# Nanobody substitutions against a PemK/MazF family toxin

Target, a bacterial PemK/MazF family toxin from a type II toxin-antitoxin system: MHSGEIVLVDLVQSDGKTKRRPALLLRQMPPFNDWLLCGVSTQLHQEVAGFDIPLSSGQAYFKETGLLKDSIIRLGFLAVLPSRQIIGKIGTVPSEVISLALERLSLHLKP

Starting nanobody (VHH, 113 residues): QVQLQESGGGLVQPGGSLRLSCAASGTDIKGDYMGWYRQAPGKERELVASIDSDDDDAYAESVEGRFTISRDNVKNTLYLQMNSLKPEDTAMYYCRDVVTSSWGQGTQVTVSS

Backbone model:
Amino acid sequence: MHSGEIVLVDLVQSDGKTKRRPALLLRQMPPFNDWLLCGVSTQLHQEVAGFDIPLSSGQAYFKETGLLKDSIIRLGFLAVLPSRQIIGKIGTVPSEVISLALERLSLHLKP
Amino acid sequence: QVQLQESGGGLVQPGGSLRLSCAASGTDIKGDYMGWYRQAPGKERELVASIDSDDDDAYAESVEGRFTISRDNVKNTLYLQMNSLKPEDTAMYYCRDVVTSSWGQGTQVTVSS
């Protein structure tokens, strides 16, 4: 497993129910190397412009994502999960998308 | 022992139809994230249709409007209905279950006049 993989995980939604959905692996967290990840959603109206990252079917790398619908990387939809809770790999995003995601998260977290 | 067994491939003329089946054993596929992939000679395996935990289906642009993925939870079987087949649809077709990390062995589809 590597940063930039899109994986299937069970995430708790705002209604308290767990839903199996795509997520982007961001970075392993100390001390046990659990994965920081964020949800990927097809609900495009939820995009926070300038923060979330669109995944458009028109982009050259879209086939590599393993997604078939336009989606958004929701950087505010975060979880830290052990590797055993990652169900399976769907696809990948380019390193530029991971760099952008980490940059935007870092800037948001800086007081 | 999870097994996925594809069937329903064959030789068909352009414009024809086929229905592929993926019978699962050793697991319940209800709610699993699954897909149909294909691999033509000399090309990489590509995802052509997917179905998620809510039974929402999605399709590659090259097959949208012609292919339909569906799931029968009673028969524990995933289907791919392929209509208006073209020579470029010729490939080995594979069923995948992401939840069980399982692939079928494939079924050949050949579209030729």

The site comprised target strand residues Leu8, Lys19, Arg20, Pro22 and Ile87 to Ile90, with loop residues Ser57, Gly66, Leu68 and Lys69. Numbering ran sequentially along each chain, without an antibody scheme. All structures and binding outcomes here were computed, and none was measured. Each mutant carried one substitution in the binder and was compared with the reference, the best design up to that point, initially the starting nanobody.

1. Isoleucine in place of Val99, in CDR3, was predicted to cause a large loss in affinity. Valine had rested against target Ile87, whereas the mutant could not be placed reliably on the toxin. Both side chains are hydrophobic and branched, so the contact may have had little room for an extra carbon.

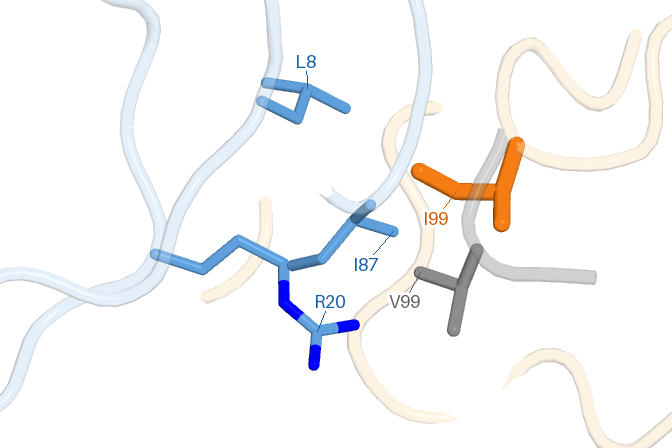
Isoleucine in place of Val99, with the old side chain gray, the new one orange, and target Leu8, Arg20 and Ile87 blue. Each close-up shows one of several predicted models, with close polar atoms joined by dashes; the text follows the consensus of the predictions, so the two can differ.

2. Our model suggested that lysine in place of Ser50, in CDR2, severely hindered recognition of the target. Serine had only grazed target Leu68, and with lysine no dependable complex emerged. A long, charged chain probably fitted poorly beside that leucine.

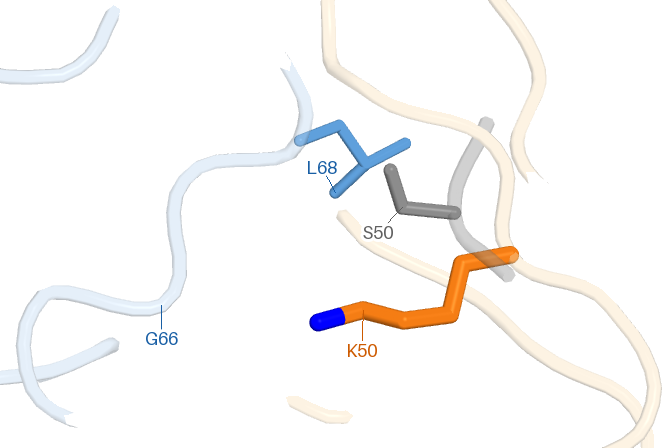
Lysine in place of Ser50, with target Gly66 and Leu68.

3. Our model estimated that tryptophan in place of Asp56, in CDR2, greatly diminished binding. Aspartate had made no consistent contact with the target, yet the mutant's binding position was uncertain. The contacts did not explain this result.

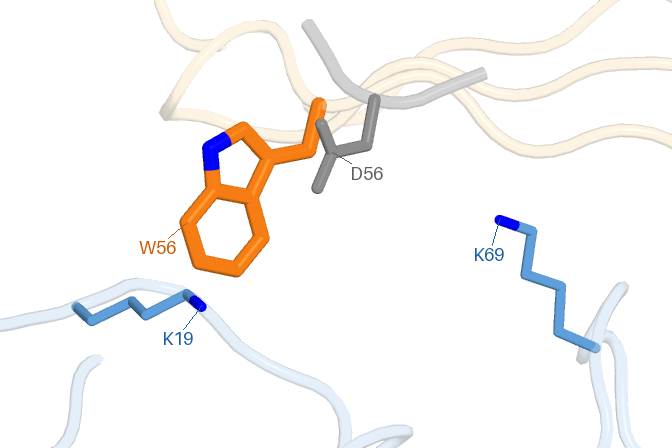
Tryptophan in place of Asp56, with target Lys19 and Lys69.

4. The prediction for methionine in place of Ser53, in CDR2, was a steep fall in affinity. Serine had lain against target Arg20, and the mutant had no well-defined fit. Methionine is longer and lacks a hydroxyl, so either crowding or lost polarity could have been responsible.

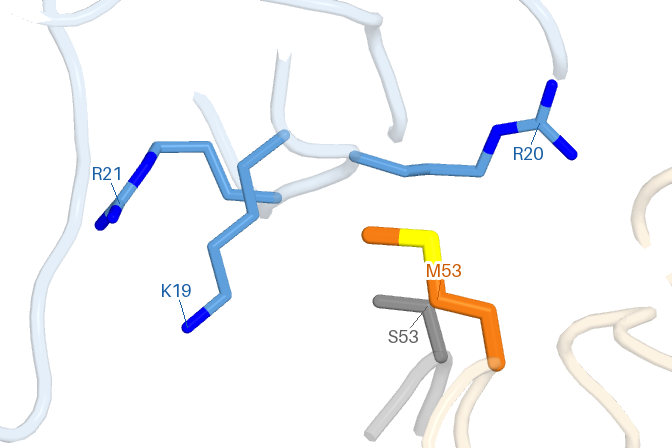
Methionine in place of Ser53, with target Lys19, Arg20 and Arg21.

5. Modelling suggested that phenylalanine in place of Asp54, in CDR2, strongly impaired recognition. Aspartate had formed a salt bridge with target Lys19. An uncharged ring cannot supply that pairing, which may be why no convincing bound arrangement was found.

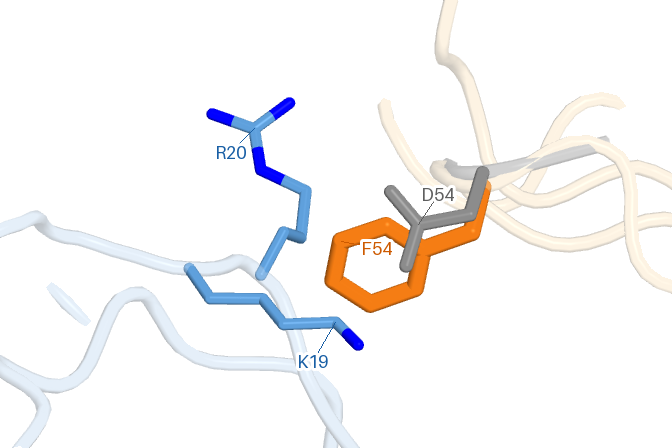
Phenylalanine in place of Asp54, laid onto the reference pose, with target Lys19 and Arg20.

6. Glycine in place of Ser53, in CDR2, was estimated to weaken binding sharply. Where serine had met target Arg20, the mutant gave no trustworthy contacts to inspect. Since both methionine and glycine fared badly, the position seemed to prefer a small polar side chain, and glycine may also have loosened the loop.

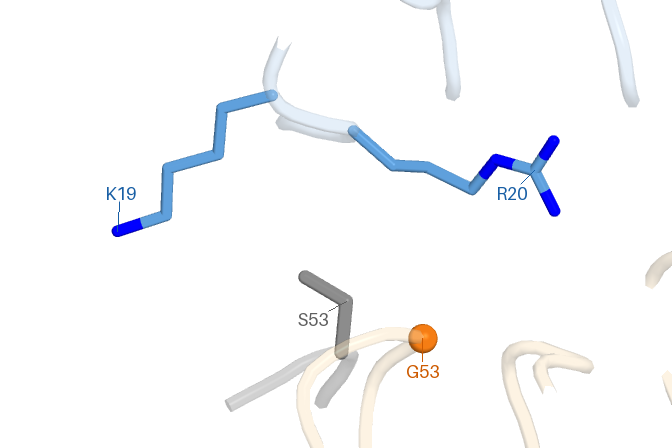
Glycine in place of Ser53, with target Lys19 and Arg20.

7. Leucine in place of Ala58, in CDR2, brought a large predicted loss in affinity. Alanine had nestled against target Leu68 and Lys69, but the mutant's orientation was unresolved. A space that suited one methyl group was probably too shallow for leucine.

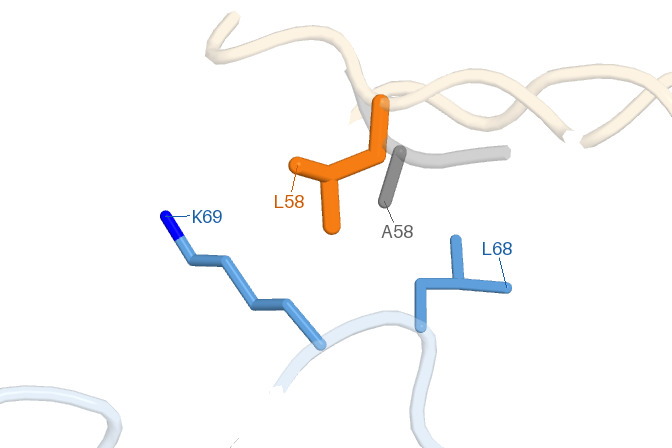
Leucine in place of Ala58, with target Leu68 and Lys69.

8. Our model suggested that serine in place of Arg96, in CDR3, greatly hindered recognition. Arginine had hydrogen-bonded to the backbone of target Lys89, and without it the complex was uncertain. Serine can also donate a hydrogen bond, but was presumably too short to reach the same partner.

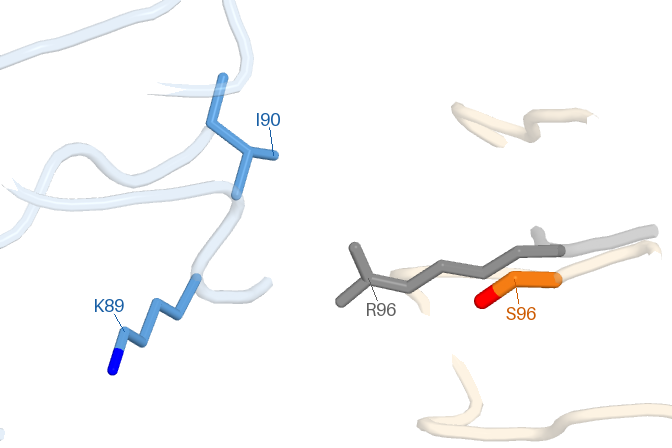
Serine in place of Arg96, with target Lys89 and Ile90.

9. Our model estimated that tyrosine in place of Val98, in CDR3, diminished binding. Valine had sat against target Leu8 and Gly88, whereas tyrosine lay on target Ile90 instead. Glycine leaves a strand's surface open to close approach, and compact valine probably covered that spot better than a long aromatic side chain could.

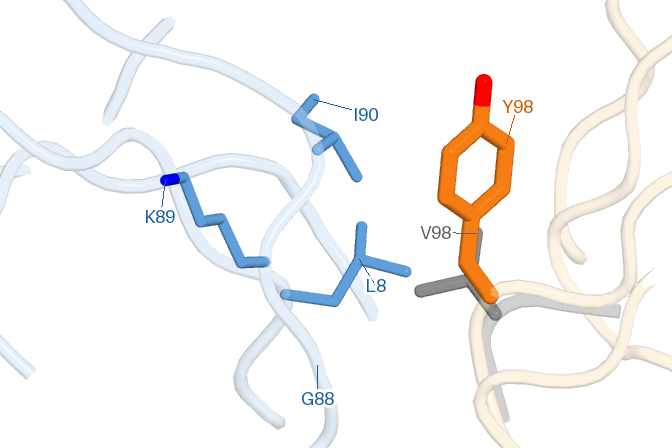
Tyrosine in place of Val98, with target Leu8, Gly88, Lys89 and Ile90.

10. For serine in place of Tyr33, in CDR1, the computed outcome was much lower affinity. Tyrosine had leaned on target Leu8, and the mutant could not be positioned with any assurance. Removing the ring likely took away hydrophobic surface needed to cover that leucine.

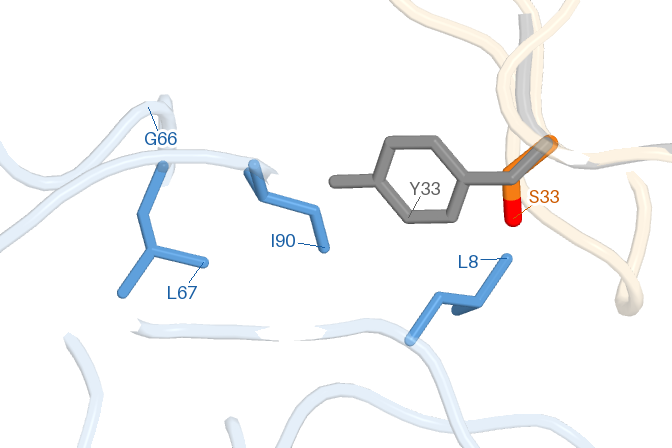
Serine in place of Tyr33, laid onto the reference pose, with target Leu8, Gly66, Leu67 and Ile90.

11. Our model suggested that aspartate in place of Tyr59, in CDR2, enhanced recognition of the target. Both residues only brushed target Leu68, so direct contacts did not account for the gain. A negative charge might have suited the neighbourhood of target Lys69, although no salt bridge appeared. This mutant replaced the starting nanobody as the reference, and Asp59 was carried forward.

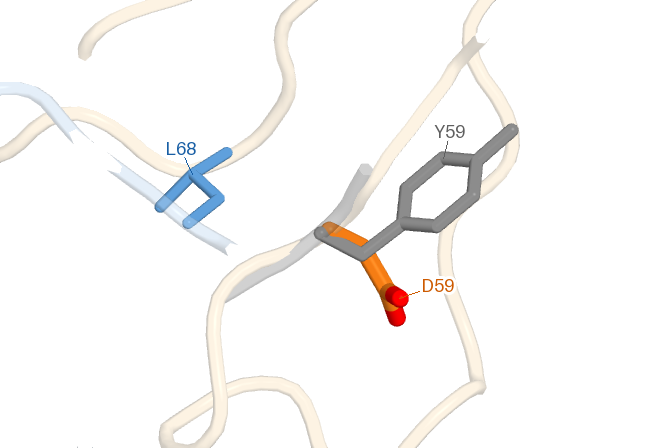
Aspartate in place of Tyr59, with target Leu68.

12. Glycine in place of Ser50, in CDR2, was estimated to reduce binding greatly. Position 50 kept its faint contact with target Leu68, but that leucine lost binder framework residue Leu47 as a partner and gained binder Tyr33. Binder Ala58 also parted from target Lys69. These shifts suggested that serine helped organise the surrounding interface.

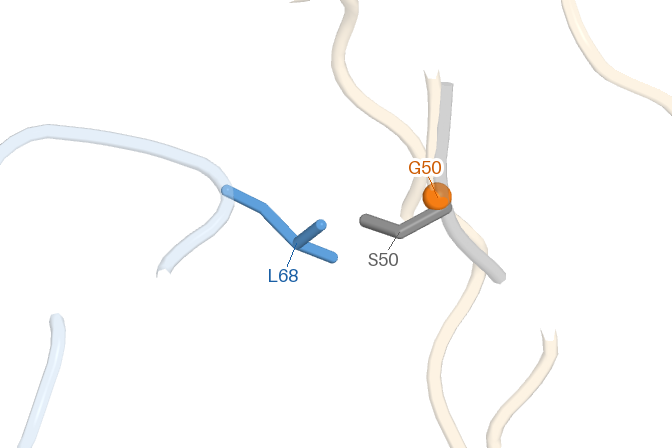
Glycine in place of Ser50, with target Leu68.

13. Tryptophan in place of Tyr33, in CDR1, gave a predicted gain in affinity. In the reference, tyrosine contacted target Leu8 and Ile90; tryptophan kept both and added target Pro22. Its larger ring system probably covered more of this hydrophobic patch, consistent with the poor result for serine. The mutant became the reference, carrying both Trp33 and Asp59.

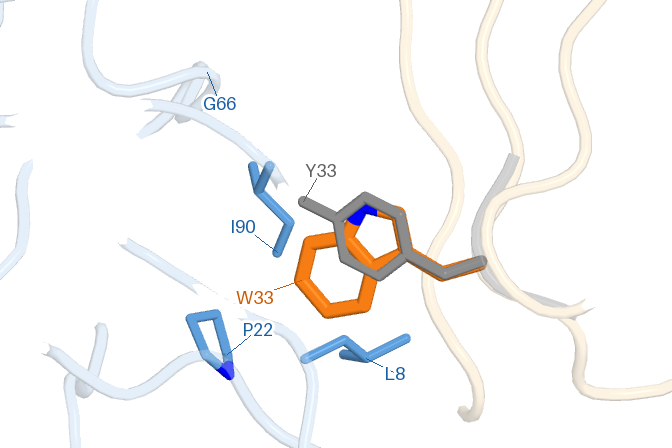
Tryptophan in place of Tyr33, with target Leu8, Pro22, Gly66 and Ile90.

14. Modelling suggested that alanine in place of Ser50, in CDR2, badly impaired recognition. Serine had merely skimmed target Leu68, yet alanine left the binding arrangement in doubt. With lysine and glycine also disfavoured, small size alone seemed insufficient. The hydroxyl may have supported the binder's local structure, though the target contacts could not establish this.

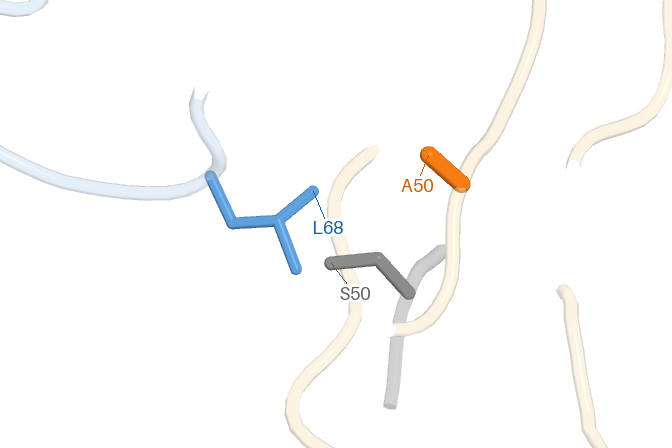
Alanine in place of Ser50, with target Leu68.

15. Our model estimated that glycine in place of Ala58, in CDR2, sharply diminished binding. Alanine's fit against target Leu68 and Lys69 dwindled to a glancing contact with the leucine. In the binder's CDR3, Val98 picked up target Ile90 while Val99 lost target Ile87. Together with mutant 7, this implied that a methyl group was about the size needed to seat the binder.

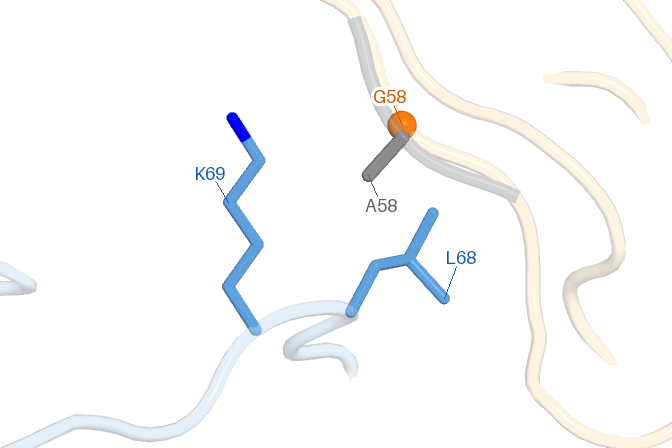
Glycine in place of Ala58, with target Leu68 and Lys69.

16. Glycine in place of Asp57, in CDR2, was predicted to make no real difference to affinity. Either residue made only marginal contact with target Lys69, so the acidic side chain apparently contributed little. The substitution was not kept.

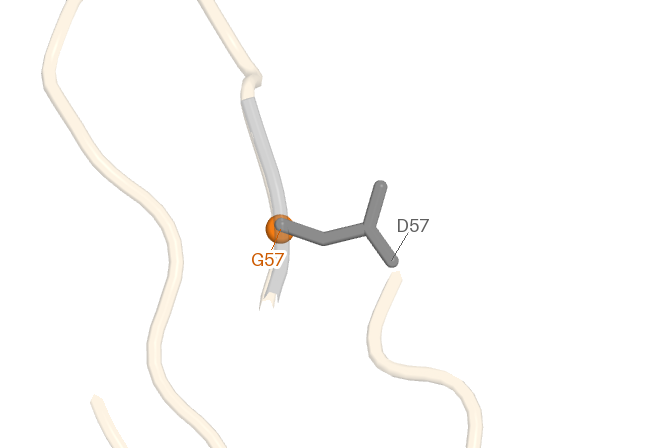
Glycine in place of Asp57, with no target residue close enough to be drawn.

The best design overall was mutant 13, with tryptophan in place of Tyr33 and aspartate in place of Tyr59: QVQLQESGGGLVQPGGSLRLSCAASGTDIKGDWMGWYRQAPGKERELVASIDSDDDDADAESVEGRFTISRDNVKNTLYLQMNSLKPEDTAMYYCRDVVTSSWGQGTQVTVSS

Its predicted binding was far better than that of the starting nanobody, and its interface was modelled with moderate confidence.

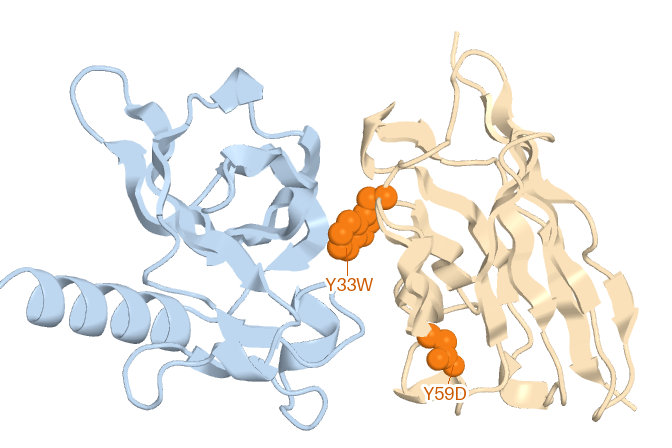
The whole final complex, with the target pale blue, the binder pale orange, and the binder's Trp33 and Asp59 side chains as orange spheres.

Against this target, the predictions favoured hydrophobic cover over the strands: a large aromatic residue at binder position 33 for target Leu8, Pro22 and Ile90, and compact valines at 98 and 99 for target Leu8, Gly88 and Ile87. They also favoured two polar anchors, binder Asp54 paired with target Lys19 and binder Arg96 reaching the backbone of target Lys89. At the target loop, binder Ala58 suited Leu68 and Lys69, while binder Leu47, which was never varied, met Gly66 and Leu68.

Elsewhere in the binder, the predictions preferred aspartate at 59 and retention of Ser50, Ser53 and Asp56, although none was a main contact in the final complex. They argued against added bulk at 58, 98 or 99, glycine at 50, 53 or 58, and removal of either polar anchor or the ring at 33.